User: The target is an adenylyltransferase/cytidyltransferase family protein from an unclassified Desulfovibrio, possibly just one domain of it.

Target sequence: MRIAMYPGTFDPLTNGHLSLIRRGCEVFDQIIVAVADNTPKRPLFSHEERVNMAREALKDEPRACVEPFSGLTVEYAAQRGAC

Starting antibody Fv, numbered sequentially along each chain: VH: QVQLQESGPGLVKPSETLSLTCTVSGGSISNGIYEWGWIRQPPGKGLEWIGSILADGSTDYNPSLKSRVTISVDTSKNQFSLKMNSMTAADTAVYYCARAVLIIFDDTRLLVQAYFAYWGQGTLVTVSS VL: QSALTQPPSVSGAPGQRVAISCTGSSANIGAGYSVHWYQQLPRTAPKLLIYGSDQRHSGVPDRFSGSQSGTSASLVITGLQPEDEADYFCQSTDSSTGAPVFGTGTKVTVL

Predicted starting complex, target first:
């Protein structure tokens, strides 16, 4: 089972991001979309808003899951496992 | 919290084989999300990736070292290991084990790459005649 | 297989800004691969600071920032503090092999 992390600000997640995630799901068994809390620029949306919008955008892609992180690495995402 | 610790001999004679083990605690190697790597650093110099292994035993090696390197994993002991044949003085270095995360960049291409979030403390291996 | 090029050393007074360049080629950074940054305090293992060119790892102060443009990347430290005195390494990926490739390292000295 191969899992890849796709970290980013996703402010918000775009159609370009969605296209890449779906292509990634053809290569990996799972993609973890990791929404960063810490960003060098002020985001348009709050961290919670960005996570929720990404989850809504990916609701029809079972091979992708969205996880927040604020300095936690993939260990938190691994607890969430298969999405 | 995950911790990595290198163990093995600190002195190796020229032409002999280095054998190192990395013991993982506070987390499981059988978790398929991580890659497990070996990286070395000659004294006062930079870092060189040696190779990496997945929990399923799949390996990837630095092409310049591949002919003499074997990395293995024992998930039942939560350990992974490095063997490097035909050691020379140029192989004297601090050897680190590390846990890697696979990352996708959000360009028009699916670019898969790894970064190393957690490292062992390192073990000095001296090759001396 | 070429190392990424970094200046051997940079220095600054406490409170100042320093920048560390990481120069690659069309075979790594220029191919679109990200740059990750590590801090190595004396006699310790490297520690992840920045991944994905501009994302801070857990617990890294916001005075550390990264960016990437063309075939190069930069790590900037603002508000320089005595504990920032260390070696810093960048890391990218070789496009032909997929292998991690490290920079030559930069010693930051706090005056």
């Amino acid at each position: 089972m191969r899992i890849a992390m796709y970290p980013g600000t996703f402010d918000p997640l775009t159609n370009g991001h969605l296209s890449l995630i779906r292509r990634g799901c053809e290569v990996f068994d799972q993609i973890i979309v990791a929404v960063a809390d810490n960003t060098p620029k002020r985001p348009l949306f709050s961290h919670e808003e960005r996570v929720n919008m990404a989850r809504e955008a990916l609701k029809d892609e079972p091979r992708a899951c969205v996880e927040p992180f604020s300095g936690l690495t993939v260990e938190y995402a691994a607890q969430r496992g298969a999405c | 919290q995950v911790q990595l610790q290198e163990s093995g001999p600190g002195l190796v004679k020229p032409s002999e084989t280095l054998s190192l083990t990395c013991t993982v605690s506070g987390g499981s190697i059988s978790n398929g999300i991580y890659e497990w790597g070996w990286i070395r650093q000659p004294p006062g110099k930079g870092l060189e990736w040696i190779g990496s292994i997945l929990a399923d035993g799949s390996t990837d090696y630095n092409p310049s070292l591949k002919s003499r390197v074997t990395i293995s994993v024992d998930t039942s002991k939560n350990q992974f290991s490095l063997k490097m044949n035909s050691m020379t003085a140029a192989d004297t270095a601090v050897y680190y084990c590390a846990r890697a995360v696979l990352i996708i960049f959000d360009d028009t291409r699916l670019l898969v790459q790894a970064y190393f979030a957690y490292w062992g403390q390192g073990t000095l291996v001296t090759v001396s005649s | 297989q070429s190392a990424l090029t970094q200046p051997p050393s940079v220095s600054g007074a406490p409170g100042q800004r320093v920048a560390i360049s990481c120069t690659g080629s069309s075979a790594n950074i220029g191919a679109g691969y990200s740059v990750h940054w590590y801090q190595q305090l004396p006699r310790t293992a490297p520690k992840l600071l920045i991944y994905g060119s501009d994302q801070r790892h857990s617990g890294v102060p916001d005075r550390f920032s990264g960016s990437q443009s063309g075939t190069s990347a930069s790590l900037v430290i603002t508000g320089l503090q005595p504990e920032d005195e260390a070696d810093y390494f960048c890391q990218s990926t070789d496009s032909s092999t997929g292998a991690p490739v490290f920079g030559t390292g930069t010693k930051v000295t706090v005056l």

Expert: Every structure and outcome discussed here is a computational prediction, and none comes from an experiment.

User: Before I put VH L110F on the order sheet, does it hurt binding to the target?

Expert: Yes, predicted binding suffers. VH L110, in CDR-H3, lies against L20, G24 and V27 on a target helix. With phenylalanine there, the complex has no reliable pose. Glycine leaves a shallow hollow in the helix surface that plausibly suits leucine better than a rigid ring. The starting design remains the template.

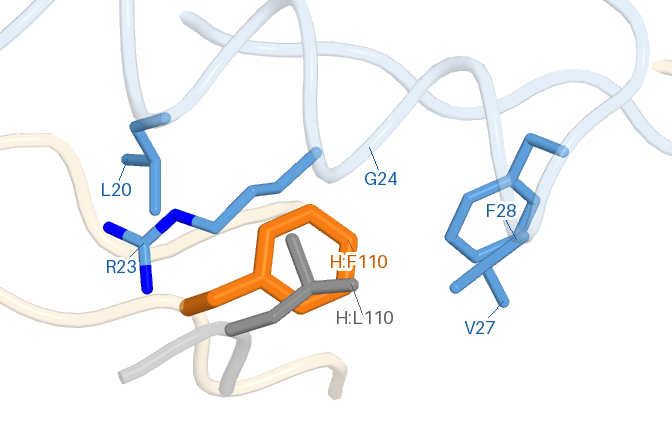
VH L110F, with the old side chain in gray, the new one in orange, and target L20, R23, G24, V27 and F28 in blue. Here and below, any dashes link polar atoms that lie close in one sampled model; the description keeps to bonds found in a majority of the models.

User: Does VH Y34F/L110Y confer improved recognition of the target?

Expert: No, predicted recognition worsens, and the placement is uncertain. Y34F removes the CDR-H1 hydroxyl that hydrogen-bonds to the backbone of target E75, while L110Y brings another ring to the helix. Either could be responsible, and neither is kept.

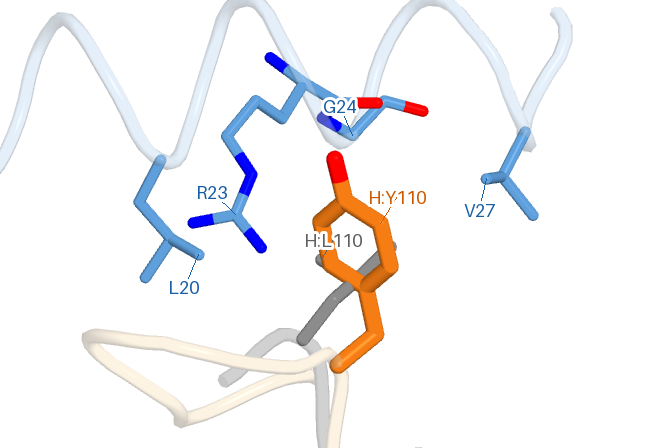
VH L110Y beside target L20, R23, G24 and V27.

User: Is binding impaired by VH I33L?

Expert: No, it's predicted to be preserved. In CDR-H1, isoleucine rests on target A78, and leucine keeps that contact while also reaching target I3. The two similarly sized hydrophobic side chains seem interchangeable here, so the template keeps isoleucine.

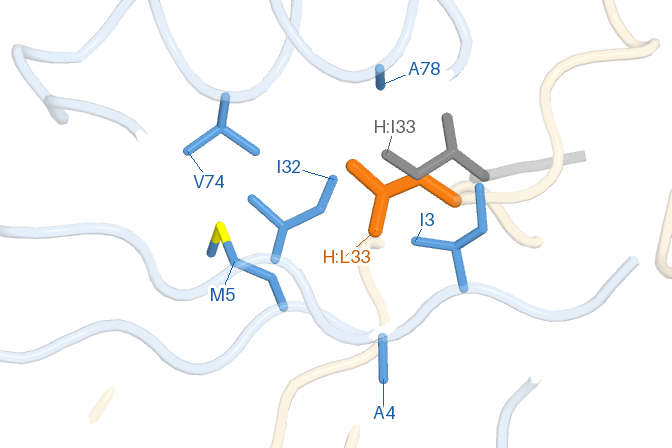
VH I33L among target I3, A4, M5, I32, V74 and A78.

User: Assess whether VH L110I with VL Y51F/Q55R damages binding.

Expert: It doesn't; modelled binding is stable. VH I110 still meets target L20 but trades G24 and V27 for R23. In the VL framework, Y51 only grazes target F69, whereas phenylalanine sits against both P7 and F69. VL R55 brushes target P7, G8, T9 and A36, where glutamine had no lasting contact. Meanwhile, VH L102 loses target A4. Gains and losses may cancel, and the template is unchanged.

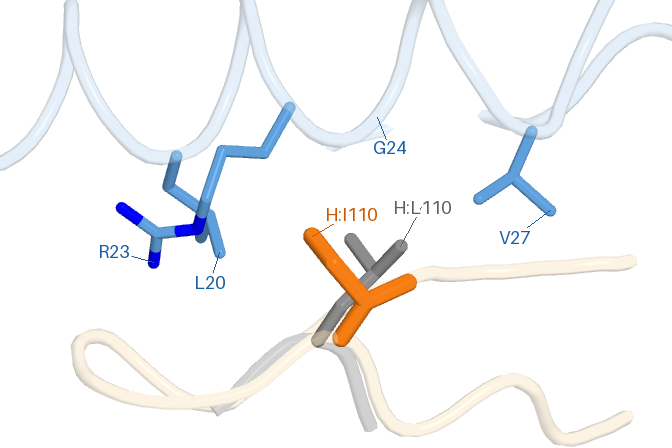
VH L110I against target L20, R23, G24 and V27.

User: Would ordering VH L110D with VL S58I cost me any binding?

Expert: Yes, binding is expected to suffer, and no dependable pose emerges. Aspartate puts a charge on the nonpolar helix patch that VH L110 covers, a likely penalty. VL S58, in CDR-L2, only skims target L72, but its substitution may also contribute. Both are dropped.

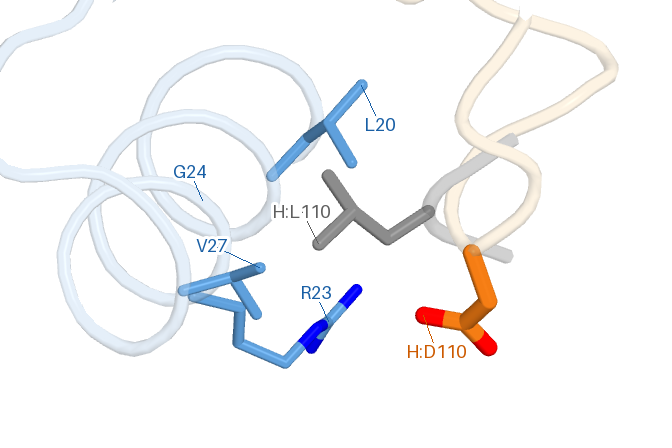
VH L110D facing target L20, R23, G24 and V27.

User: Does VH D106L/L110I with VL H57D improve recognition?

Expert: No, computed recognition worsens, with no settled pose. In the template, VH D106 lightly touches target Y6 and L20, and VL H57 leans on target T73. Since L110I appeared in a neutral combination earlier, suspicion falls more on the other two substitutions, though this round cannot separate them.

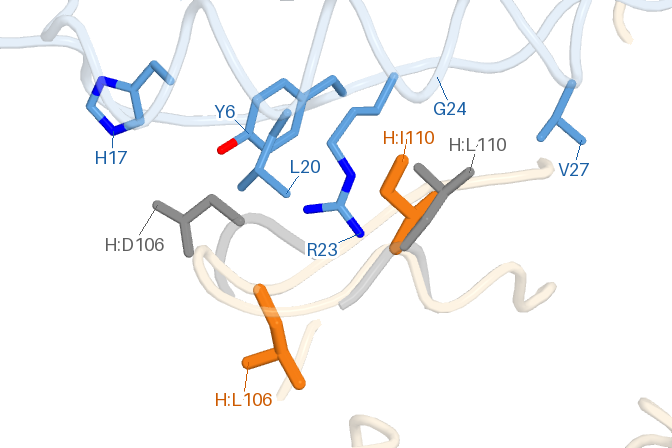
VH L110I and D106L near target Y6, H17, L20, R23, G24 and V27.

User: Is binding impaired by VH D106L alone?

Expert: Yes, it's predicted to be impaired. Leucine might seem a natural partner for target Y6 and L20, yet the pose becomes unreliable. Aspartate's faint contacts don't explain that; perhaps a short polar side chain helps shape this stretch of CDR-H3. The template stands.

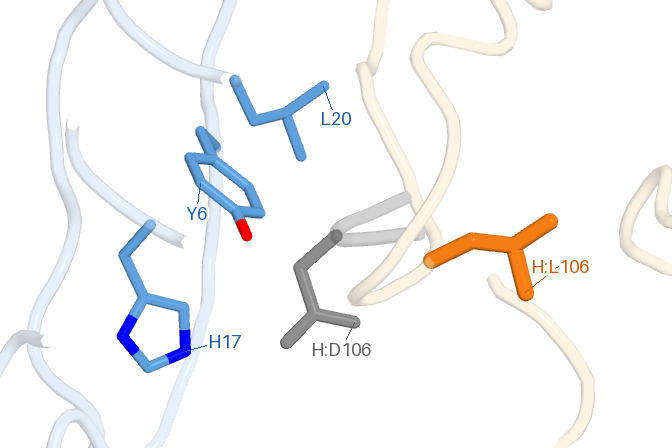
VH D106L next to target Y6, H17 and L20.

User: Assess whether VH V101I damages binding.

Expert: It doesn't; predicted binding improves. Valine at this CDR-H3 position contacts target M5, on a strand, while isoleucine lies against target E75, on a helix. The extra carbon probably fills the space toward that helix better while preserving the branched shape that suits an extended backbone. V101I joins the template.

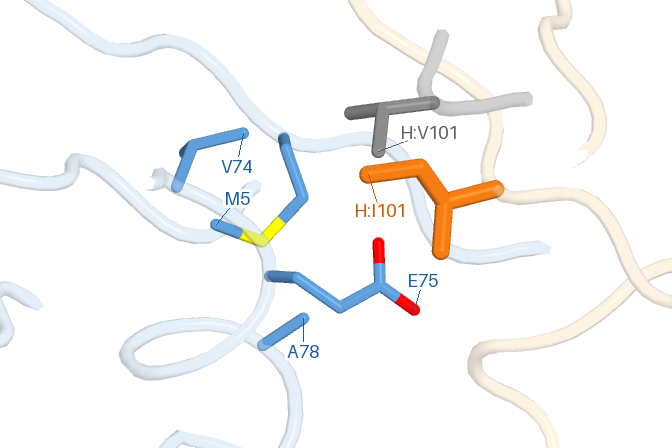
VH V101I among target M5, V74, E75 and A78.

User: Before I order VH I103P/A117S with VL Y51V, does it hurt binding?

Expert: Yes, modelled binding suffers badly, and no credible pose remains. In the current template, VH I103 contacts target M5 and P7, VH A117 grazes target E75, and VL Y51 rests on target V74. Proline could distort the segment where VH L102 and I104 form backbone hydrogen bonds with target M5, and valine may be too short to replace tyrosine. The blame can't be divided, and all three are discarded.

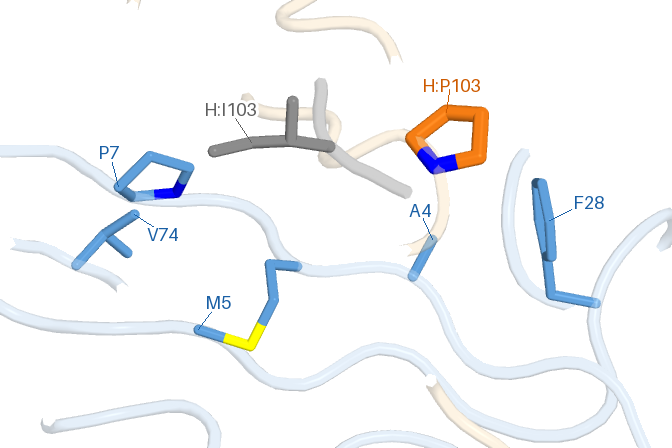
VH I103P, overlaid on the template's pose, with target A4, M5, P7, F28 and V74.

User: Does VH G32L/D106L/T108R confer better recognition?

Expert: No, predicted recognition is far worse, and the binder finds no convincing placement. VH G32 only just reaches target M1 and I3. The backbone of VH T108 hydrogen-bonds to target R23, so arginine there could bring like charges together. D106L is already unfavorable alone, leaving the other two hard to judge. None is kept.

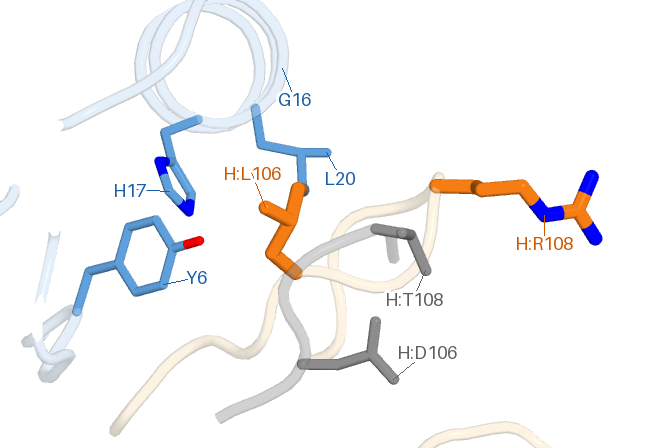
VH D106L and T108R near target Y6, G16, H17 and L20.

User: Is binding impaired by VH G32R/R99W/F105I?

Expert: Yes, the prediction shows impairment. VH R32 packs against target M1 and I3, and VH W99 against target E75, where the old residues made only glancing contact. VH E35 also gains a salt bridge to target R2, and VH I104 gains target A4 and L20.

However, VH I105 loses the contact phenylalanine made with target P7, VH D107 leaves target H17, and VL Y51 leaves target V74. Rings stack well on proline, so that loss may matter, but it isn't isolated. The template stays.

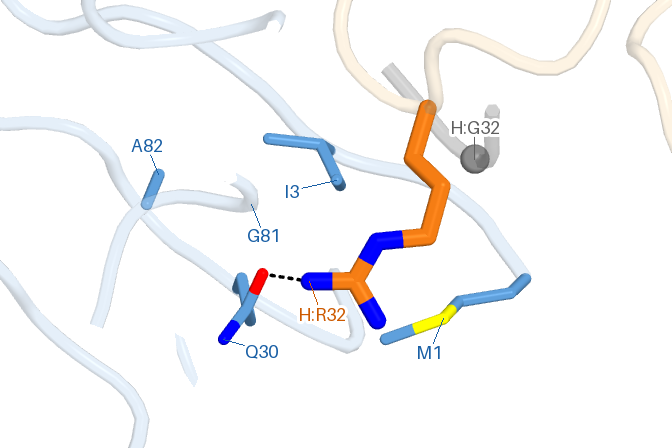
VH G32R beside target M1, I3, Q30, G81 and A82.

User: Assess whether VH I33M/I103F/V112W damages binding.

Expert: It does; computed binding falls sharply, with no trustworthy pose. All three original residues make hydrophobic contacts: VH I33 with target I3, I32 and A78, VH I103 with target M5 and P7, and VH V112 with target F28. Longer or bulkier replacements may overcrowd these sites, and the set is rejected.

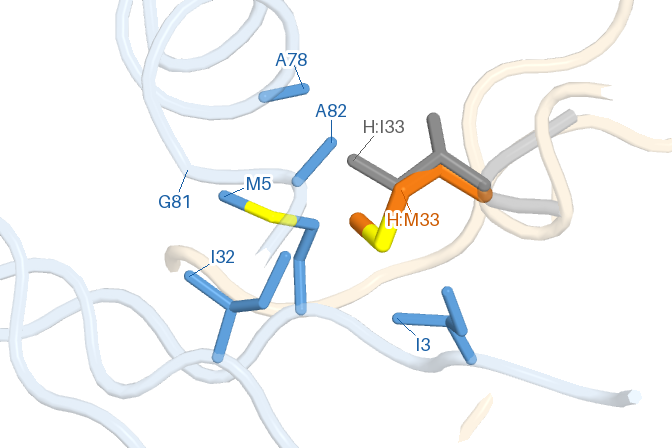
VH I33M, superimposed on the template's pose, with target I3, M5, I32, A78, G81 and A82.

User: If VH G32S/I103V/D106N goes on the order sheet, does binding suffer?

Expert: No, it's actually predicted to improve greatly. Serine at VH 32 turns glycine's glancing touch on target M1 and I3 into real packing. VH V103 keeps target P7 while giving up M5. VH N106 brushes target Y6 and L20 as aspartate did, keeping a similar polar shape without the charge. These small adjustments may ease the fit, though none can be credited individually. All three enter the template.

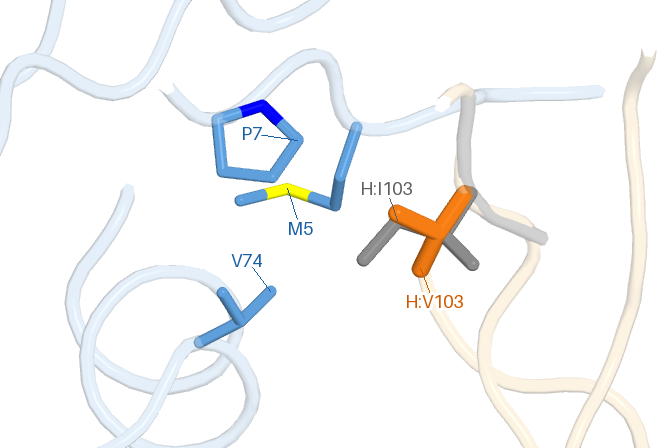
VH I103V beside target M5, P7 and V74.

User: Does VH N31D confer improved recognition?

Expert: No, modelled recognition worsens greatly. Asparagine at this CDR-H1 position has no persistent target contact, while aspartate grazes target A77 and A78. VH I33 loses target A78, and VH Y115 loses its hydrogen bond and packing with target E75. New bonds from VH E35 to target R2 and VH Y118 to target E75 don't compensate. A negative charge may be unwelcome near the end of this helix, so asparagine stays.

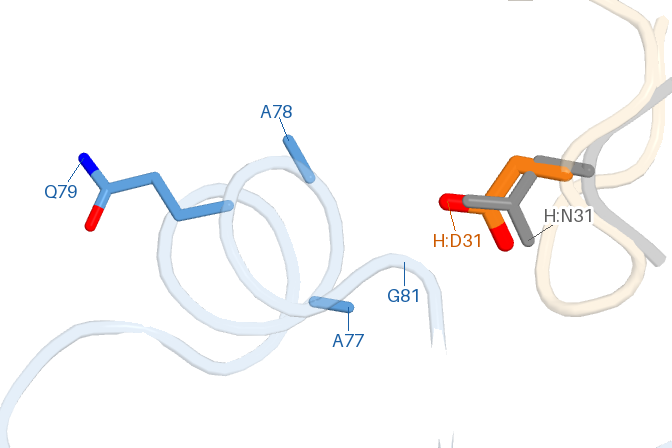
VH N31D near target A77, A78, Q79 and G81.

User: Is binding impaired by VH D107W?

Expert: Yes, severely, according to the prediction. VH D107 hydrogen-bonds to target Y6 and lies against target H17. Tryptophan instead presses on target Y6 and L20, and the pose shifts. VH I101 and V103 pick up target M5, but VH S32 loses target I3, VH T108 loses its bond to target R23, and VL Y51 loses target V74. The large ring apparently displaces the binder while sacrificing a polar anchor. Aspartate is retained.

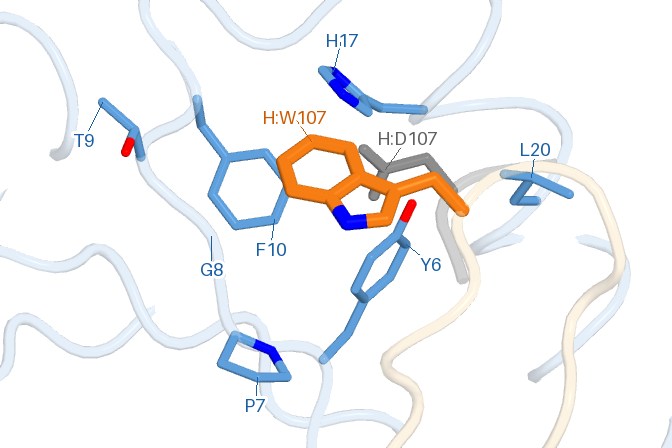
VH D107W among target Y6, P7, G8, T9, F10, H17 and L20.

User: Assess whether VH N106L damages binding.

Expert: It does; predicted binding drops steeply, and the pose is no longer dependable. Asparagine makes only light contact with target Y6 and L20. Leucine has now fared worse than both aspartate and asparagine, suggesting that polarity or loop geometry matters more here than charge. The template keeps asparagine.

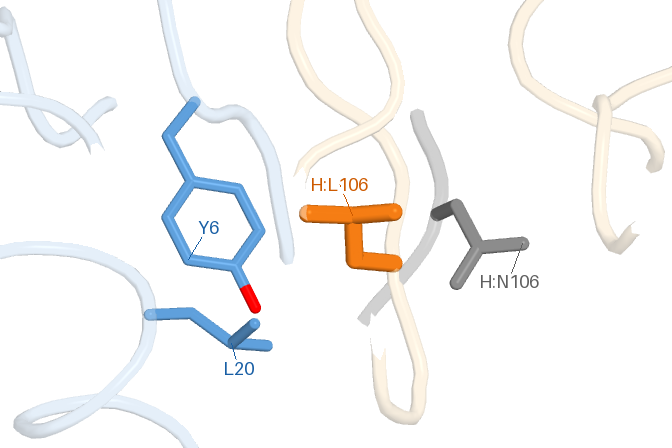
VH N106L beside target Y6 and L20.

User: Before I order VH Y115I with VL D94E, does it hurt binding?

Expert: No, it's actually expected to help. VH Y115 hydrogen-bonds to and packs against target E75, whereas isoleucine makes no lasting target contact. Neither residue at VL 94, in CDR-L3, holds a contact either. Elsewhere, VH R99 regains the salt bridge to target E75 seen in the starting design, and VH L110 regains target V27. Removing tyrosine may free the glutamate for arginine, but the VL substitution could contribute. Both join the template.

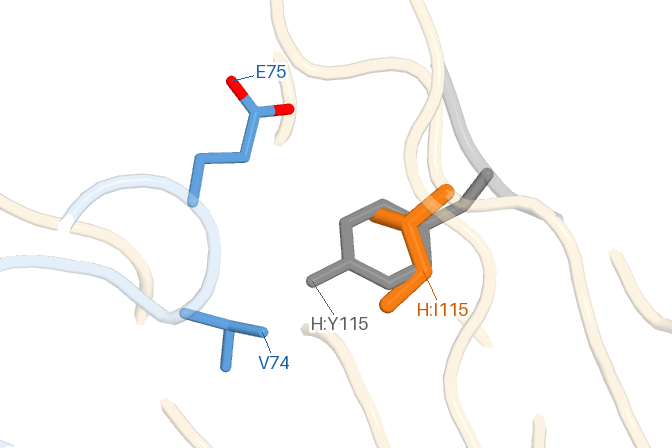
VH Y115I near target V74 and E75.

User: Which design is best overall, and what does this target want from a binder?

Expert: The best carries VH G32S/V101I/I103V/D106N/Y115I and VL D94E. Its predicted binding is far better than the starting design's, and its modelled interface is confident.

Final sequences: VH: QVQLQESGPGLVKPSETLSLTCTVSGGSISNSIYEWGWIRQPPGKGLEWIGSILADGSTDYNPSLKSRVTISVDTSKNQFSLKMNSMTAADTAVYYCARAILVIFNDTRLLVQAIFAYWGQGTLVTVSS VL: QSALTQPPSVSGAPGQRVAISCTGSSANIGAGYSVHWYQQLPRTAPKLLIYGSDQRHSGVPDRFSGSQSGTSASLVITGLQPEDEADYFCQSTESSTGAPVFGTGTKVTVL

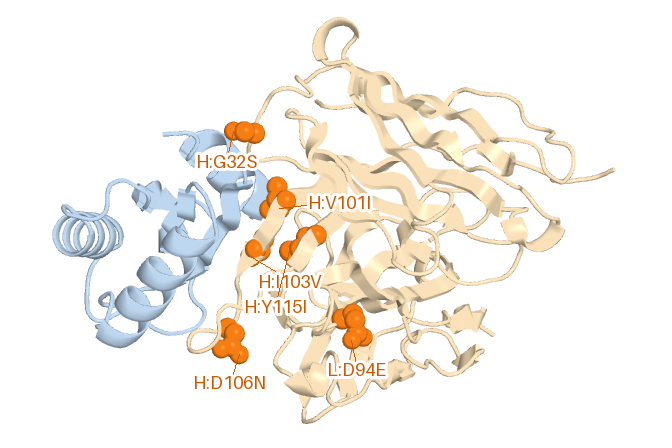
The whole final complex, with the target in pale blue, the binder in pale orange, and side chains that differ from the start as orange spheres.

The predictions favor a CDR-H3 that pairs with the target's strand, through backbone hydrogen bonds from VH L102 and I104 to target M5. Around that pairing they favor moderately sized aliphatic side chains: VH I101 on target V74 and E75, VH V103 on target P7, VH L110 on target L20, G24 and V27, and VH V112 on target F28. The ring of VH F105 also covers target P7, while VL Y51 and H57 meet target V74 and T73.

In CDR-H1, the favored design has a small serine at VH 32 against target M1 and isoleucine at VH 33 against target I3, I32, A78 and Q79; leucine did about as well there when tried. Polar anchors link VH D107 to target Y6, the VH T108 backbone to target R23, VH R99 to target E75, VH E35 to target R2, VH Y34 to target Q79, and VH D56 to the backbone of target M1. VH 106 appears to want a short polar residue despite its light contact.

Single substitutions argue against aspartate at VH 31, leucine at VH 106, tryptophan at VH 107 and phenylalanine at VH 110. Combinations cast less certain doubt on proline or a ring at VH 103, tyrosine or aspartate at VH 110, and tryptophan at VH 112. Overall, the predictions favor modest changes in shape that preserve the strand pairing and polar anchors over added hydrophobic bulk.